User: The target is the cell envelope integrity TolA C-terminal domain-containing protein from Vibrio mediterranei, possibly just one domain of it: MRSIFFVALLIVSHSVSSQLESVESDVVKFGTIYTLIITNQLNVRGKYNGQNCKINLRLMDAGLNMQVKGVNIIDGFPSPHNTLCREALKVIASLEGLPKSDSAEVNSLLTNLNLTIVPE

The starting binder is a nanobody of 121 residues: QVQLVESGGGLVQAGGSLRLSCAASGYTDSIFRMGWFRQAPGKEREGVAAMNTGSGSTLYADSVKGRFTISRDKGKNTVYLQMDSLKPEDTATYYCAALALEDNSRIDLHWGQGTQVTVSS

Predicted complex (target, then binder):
């Protein structure tokens, strides 16, 4: 179901929507960067093979970077109370800030992200 | 569960100094960052200074670097903002903020009530 929706979005892209596609592409890029920052620190802390953690990450634009405003665990395998989810919160708590875009429009969309954390 | 009490705001002439204080109480072991934000009339709230409680590392907005200093009282959950060389553009409501790990499922930002800083020219 989600895979079909994701593919349909990619197929519907038109040249008329090139500015909107650029903004959406940049939001995905920063989401990937945030996920990599988090997973790199998680992999230093331990091994979580077979687990995943879905989080809602809320950020605010603090001028120089994006600052964490809040995080909620949405779900996790085998449980949202798994070790990976607990360690992910600790990693996020240790972050001094996250990179931001040069575009105010992109940054406004980076204020509320759902990320799926699947470390190696 | 976390309470933040600010003090030290007021009216000061340009070039002057103020020291803001923020005392955290309640469930303070869960706090991992404390800092200061400000909001001027007609502007969005912006970060001013922050300190990570574990590492002690600090972060400053470019507009206040070299003029403002965040510090903490040793052995206490109190942070300070020393504001020197104040300018009229520093006029704002200043909010203490604390990021806390709430139970095993979320991080939340807690706010103080705010204290007014007015810098006259």
């Amino acid at each position: 179901m989600r895979s079909i929706f994701f593919v349909a979005l990619l197929i519907v892209s038109h040249s008329v929507s090139s500015q909107l596609e650029s903004v959406e592409s940049d939001v995905v890029k920063f989401g990937t960067i945030y996920t990599l920052i988090i997973t790199n620190q998680l992999n230093v802390r331990g091994k979580y093979n077979g687990q995943n953690c879905k989080i809602n990450l809320r950020l605010m634009d603090a001028g120089l970077n994006m600052q964490v405003k809040g995080v909620n665990i949405i779900d996790g395998f085998p449980s949202p109370h798994n070790t990976l989810c607990r360690e992910a919160l600790k990693v996020i708590a240790s972050l001094e800030g996250l990179p931001k875009s040069d575009s105010a429009e992109v940054n406004s969309l980076l204020t509320n992200l759902n990320l799926t954390i699947v470390p190696e | 569960q976390v309470q933040l009490v600010e003090s030290g705001g007021g009216l000061v002439q340009a070039g002057g100094s103020l020291r803001l204080s923020c005392a955290a109480s309640g469930y303070t072991d869960s706090i991992f960052r404390m800092g200061w934000f400000r909001q001027a009339p007609g502007k969005e709230r912006e970060g001013v200074a922050a300190m990570n409680t574990g590492s002690g590392s600090t972060l400053y907005a470019d507009s206040v670097k070299g003029r403002f200093t965040i510090s903490r009282d040793k052995g206490k959950n109190t942070v300070y903002l020393q504001m020197d060389s104040l300018k009229p553009e520093d006029t704002a409501t200043y909010y203490c903020a604390a990021l806390a790990l709430e139970d095993n499922s979320r991080i939340d930002l807690h706010w103080g009530q705010g204290t007014q800083v007015t810098v006259s020219s």

How does it sit on the target?

Reply: The prediction gives it no reliable placement. All structures and binding outcomes here are computed, with nothing measured. Residues are numbered sequentially along each chain, without an antibody scheme. Each mutant is compared with the template, meaning the best design so far.

User: Does changing the binder's Arg33 to Ser and Ser105 to Gln push predicted affinity up or down?

Reply: Down. The pair removes a positive charge from CDR1 and lengthens a polar side chain in CDR3. Neither design docks convincingly, so contacts offer no explanation.

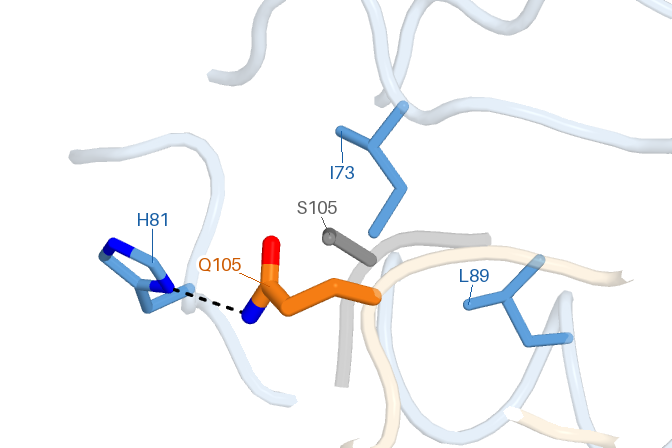
Ser105 to Gln near target Ile73, His81 and Leu89, with the old side chain gray, the new one orange and target residues blue. Dashes in these pictures mark polar contacts in a single prediction; only those that persist from model to model count as bonds in the text.

User: After Ser57 to Glu, is the binder predicted to attach better?

Reply: No, less well. This adds a negative charge to CDR2, but the binding position remains too uncertain to identify a cause.

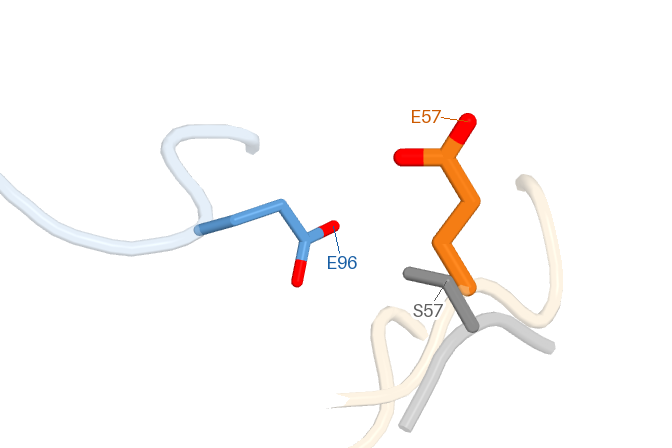
Ser57 to Glu, shown with target Glu96.

User: Does Ile107 to Thr tend to improve or spoil predicted binding?

Reply: It tends to spoil it. Threonine makes this CDR3 position smaller and more polar, though there is no dependable interface to interpret before or after.

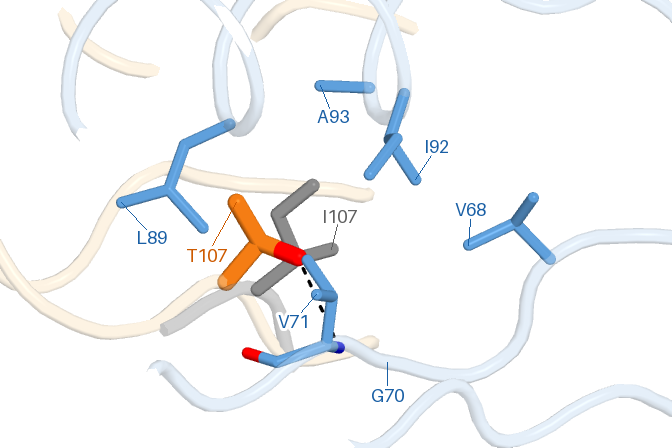
Ile107 to Thr, with target residues including Val71, Leu89 and Ala93.

User: Which way do Leu99 to Ile and Leu109 to Val move predicted affinity?

Reply: Down. Both CDR3 residues stay hydrophobic but now branch closer to the backbone. The complex is still unresolved, and their effects cannot be separated.

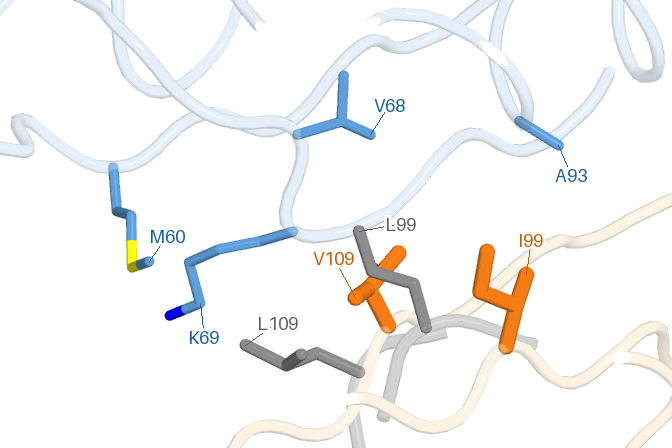
Leu109 to Val and Leu99 to Ile, with target Met60, Val68, Lys69 and Ala93.

User: Is attachment expected to be better with Arg106 to Leu?

Reply: No, it is expected to be weaker. Trading this CDR3 charge for a hydrophobic group leaves the binder without a clear position, so the reason is unknown. The starting design remains the template.

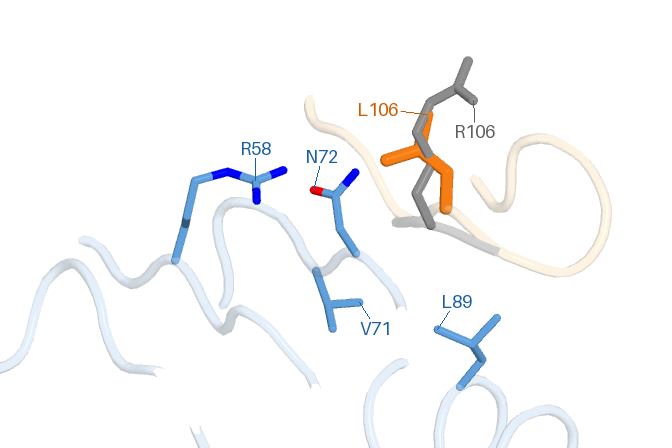
Arg106 to Leu, with target Arg58, Val71, Asn72 and Leu89.

User: Does Phe32 to Leu help or harm modelled binding?

Reply: It helps, and the binder now has a credible placement. Leu32, in CDR1, rests against Ala93 on a target helix. A smaller, flexible hydrophobic side chain may fit there more easily than a ring, although the phenylalanine's contacts are unknown. This mutant becomes the template.

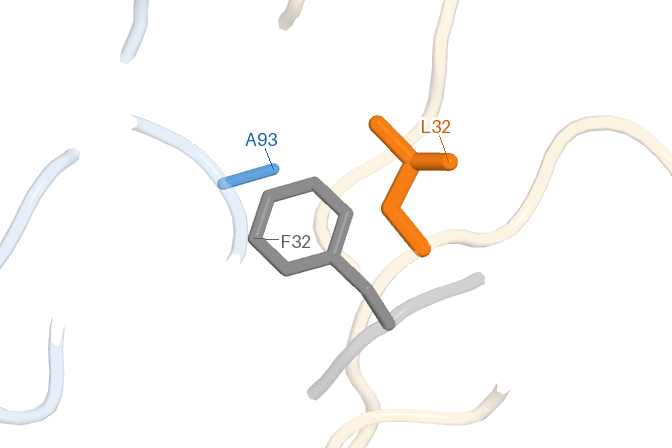
Phe32 to Leu beside target Ala93.

User: Does Leu99 to Ile alone raise or lower predicted affinity?

Reply: It lowers it. Leu99 lies against the target's Val68 and Ala93, spanning a strand and the helix. With isoleucine the placement becomes uncertain again. The two are the same size, so shape may matter in this template.

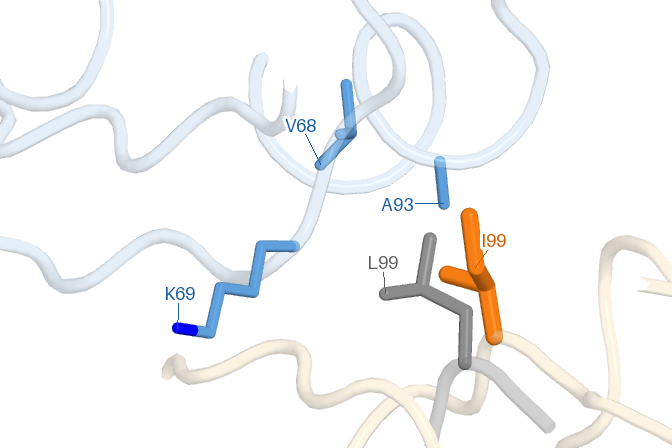
Leu99 to Ile, with target Val68, Lys69 and Ala93.

User: After Ser105 to Asp, does the modelled binder hold on better?

Reply: No, about as before. Both residues touch target Ile73 and hydrogen-bond with it backbone to backbone, which plausibly explains the tolerance, since that bond needs no particular side chain. The binder's Ile107 also gains contact with target Val71, without clear benefit. The template keeps serine.

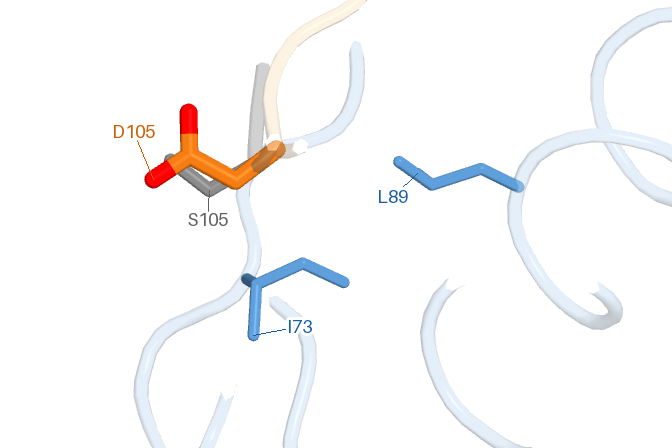
Ser105 to Asp, with target Ile73 and Leu89.

User: Do Ser105 to Gly and Ile107 to Leu improve or spoil predicted binding?

Reply: They spoil it. In the template, Ser105 and Ile107 form backbone hydrogen bonds with the target strand at Ile73 and Val71, and Ile107 touches target Leu89. The mutant has no trustworthy placement. Glycine's flexibility or leucine's different branching could disturb this pairing, but neither is tested alone.

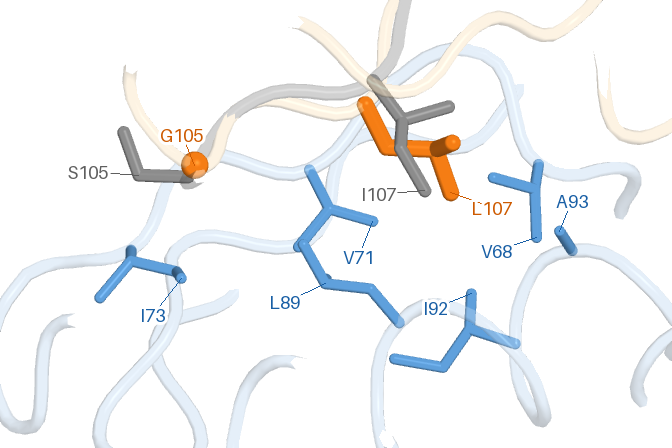
Ile107 to Leu and Ser105 to Gly, with target residues including Val71, Ile73 and Leu89.

User: Does Leu109 to Ile send predicted affinity up or down?

Reply: Neither, it seems. Either residue lies against target Lys69 and forms a backbone hydrogen bond with it, so the strand pairing survives. A new hydrogen bond from the binder's Arg33 to target Gln67 brings no evident gain. Leucine stays.

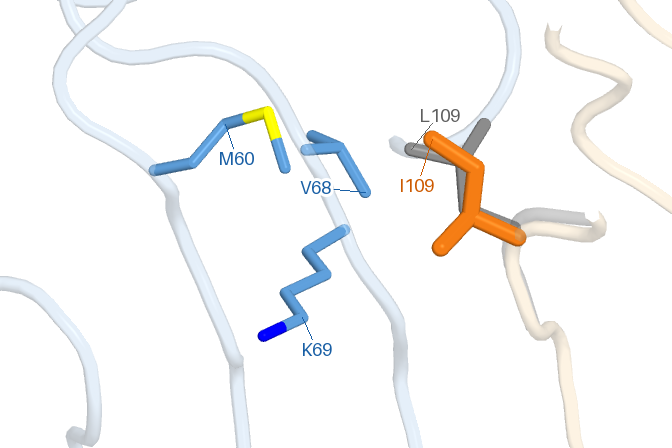
Leu109 to Ile, with target Met60, Val68 and Lys69.

User: With Arg33 to Lys, is the binder predicted to attach better?

Reply: Yes, it is. Both side chains are positive and hydrogen-bond to the backbone of Leu95, in a target loop just past the helix, so the contacts don't explain the gain. Lysine's compact tip may simply fit better. Lys33 joins the template.

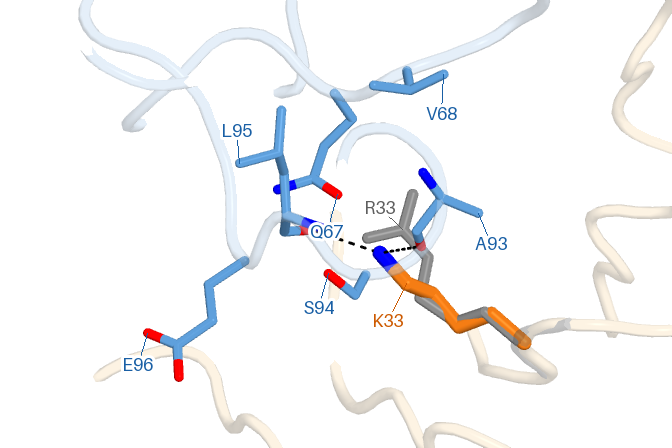
Arg33 to Lys, with target residues including Ala93, Ser94, Leu95 and Glu96.

User: Does Lys33 to Gln benefit or hurt computed binding?

Reply: It hurts it badly. Lys33 bonds to the backbone of target Leu95, whereas the glutamine mutant cannot be placed reliably. Backbone carbonyls at the end of a helix often favor a positive partner, so the shorter, neutral glutamine may be a poor substitute.

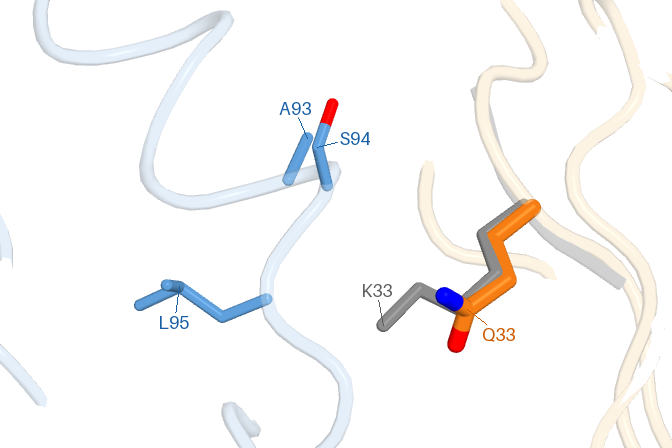
Lys33 to Gln, with target Ala93, Ser94 and Leu95.

User: With Lys33 in place, does Leu99 to Ile push predicted affinity up or down?

Reply: Far down. Leucine again touches target Val68 and Ala93, and with isoleucine the model again loses its certainty about where the binder sits. Lys33 does not make this swap tolerable.

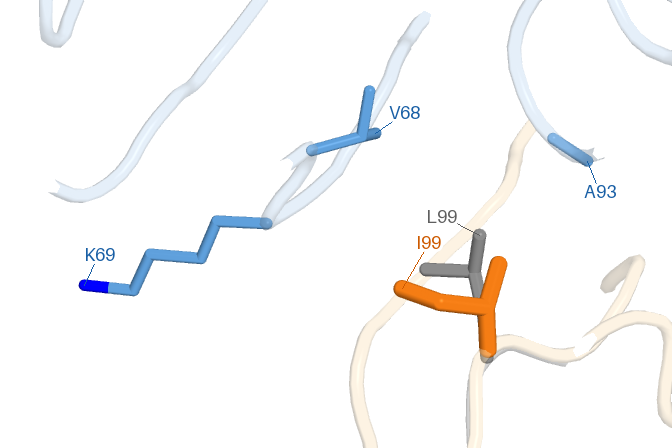
Leu99 to Ile, shown with target Val68, Lys69 and Ala93.

User: Is predicted attachment better after Leu99 to Phe?

Reply: No, it is much worse. Leucine's fit against target Val68 and Ala93 gives way to an uncertain complex. The ring may be too bulky for the space between strand and helix. The template keeps Leu99.

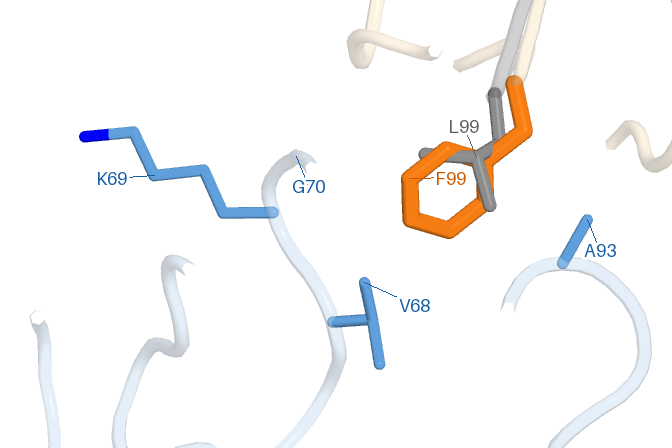
Leu99 to Phe, with target Val68, Lys69, Gly70 and Ala93.

User: Does Leu101 to Tyr tend to improve or spoil modelled binding?

Reply: It improves it greatly. In CDR3, Leu101 only grazes Leu89 on the target helix, while tyrosine settles against it. The longer, broader side chain probably covers hydrophobic surface that leucine leaves exposed. The gain comes even though the binder's Arg106 now approaches the similarly charged target Arg58. Tyr101 is carried forward.

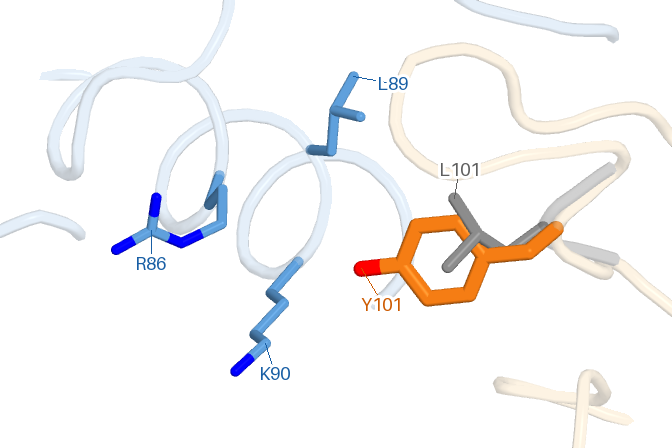
Leu101 to Tyr, with target Arg86, Leu89 and Lys90.

User: Together, do Asn52 to Ile and Leu99 to Ile raise or lower predicted affinity?

Reply: They raise it. In CDR2, Asn52 has only a glancing contact with target Ser94, whereas Ile52 sits firmly against it. Ile99 keeps the contact with target Ala93 but gives up Val68. Elsewhere, the binder's Ile107 reaches Ala93, and its framework Glu44 touches target Gly63 and hydrogen-bonds to its backbone.

Ile52 is never tested alone, and the earlier Ile99 mutants lack Tyr101, so neither mutation can take the credit. The effect of Ile99 may depend on its surroundings. Both enter the template.

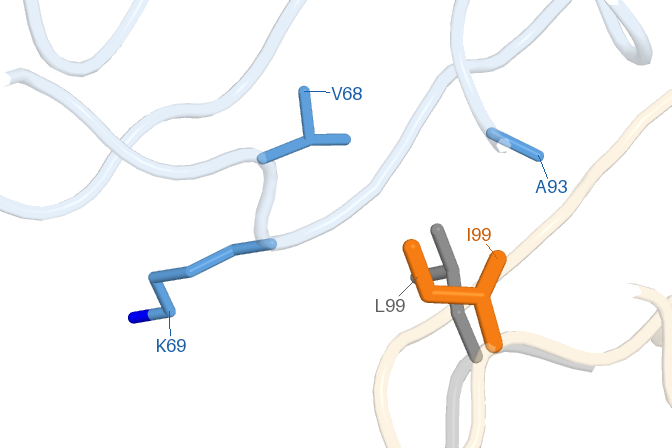
Leu99 to Ile, with target Val68, Lys69 and Ala93.

User: After Lys33 to Gln and Leu59 to Thr, is the binder expected to attach better?

Reply: No, far less well. Lys33 now hydrogen-bonds to the backbone of target Ala93 and Leu95, and glutamine keeps only the Ala93 bond. In CDR2, both Leu59 and Thr59 touch target Glu96. The lost bond and charge are plausible causes, given how Gln33 fares alone, but threonine may contribute too. Neither is kept.

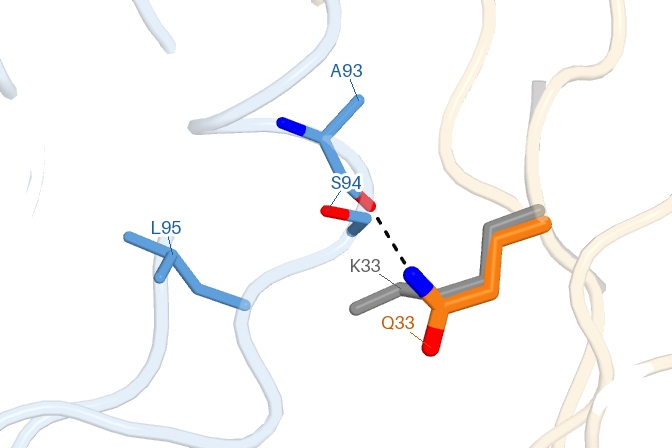
Lys33 to Gln, shown with target Ala93, Ser94 and Leu95.

User: Which design is best overall?

Reply: The one combining Phe32 to Leu, Arg33 to Lys, Asn52 to Ile, Leu99 to Ile and Leu101 to Tyr. It is predicted to bind far better than the start, with a confidently modelled interface.

Its sequence is: QVQLVESGGGLVQAGGSLRLSCAASGYTDSILKMGWFRQAPGKEREGVAAMITGSGSTLYADSVKGRFTISRDKGKNTVYLQMDSLKPEDTATYYCAAIAYEDNSRIDLHWGQGTQVTVSS

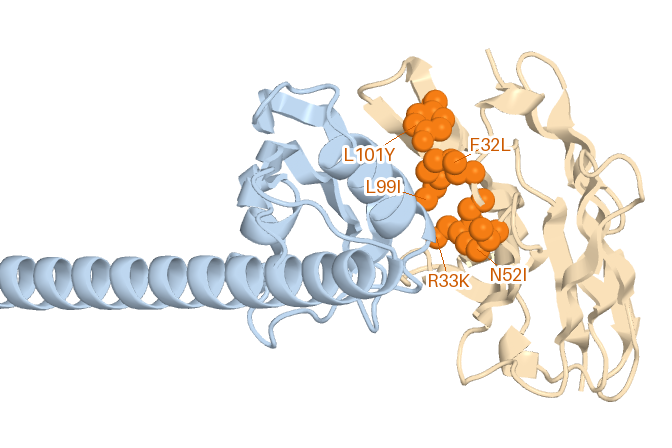
The whole final complex, with the target pale blue, the binder pale orange and side chains that differ from the start as orange spheres.

User: What does this target want from a binder?

Reply: The predictions favor a CDR3 that pairs with the target's strand while hydrophobic side chains cover the neighboring helix. Binder positions 105, 107 and 109 make backbone hydrogen bonds with target Ile73, Val71 and Lys69. Position 105 accepts serine or aspartate and 109 leucine or isoleucine, while 107 is best left as isoleucine.

On the helix, the predictions favor tyrosine at binder position 101 against target Leu89, and aliphatic side chains at 32 and 99 against Ala93. Ile52 covers target Ser94, with its benefit seen only alongside Ile99. Position 33 does best with lysine, bonding to the target backbone where the helix ends.

Around this core, the binder's Asp108 forms a salt bridge with target Arg58, and framework Phe37 and Trp111 touch target Gln67 and Met60, though none of these is tested by mutation.

The predictions argue against glutamine at 33, phenylalanine at 32 or 99, and threonine at 107. Like charges remain close, binder Arg106 to target Arg58 and binder Glu44 to target Asp61, yet leucine at 106 fares worse in the starting design, so removing such a charge is no assured gain. Even a swap as mild as leucine to isoleucine at 99 is best judged in the design that will carry it.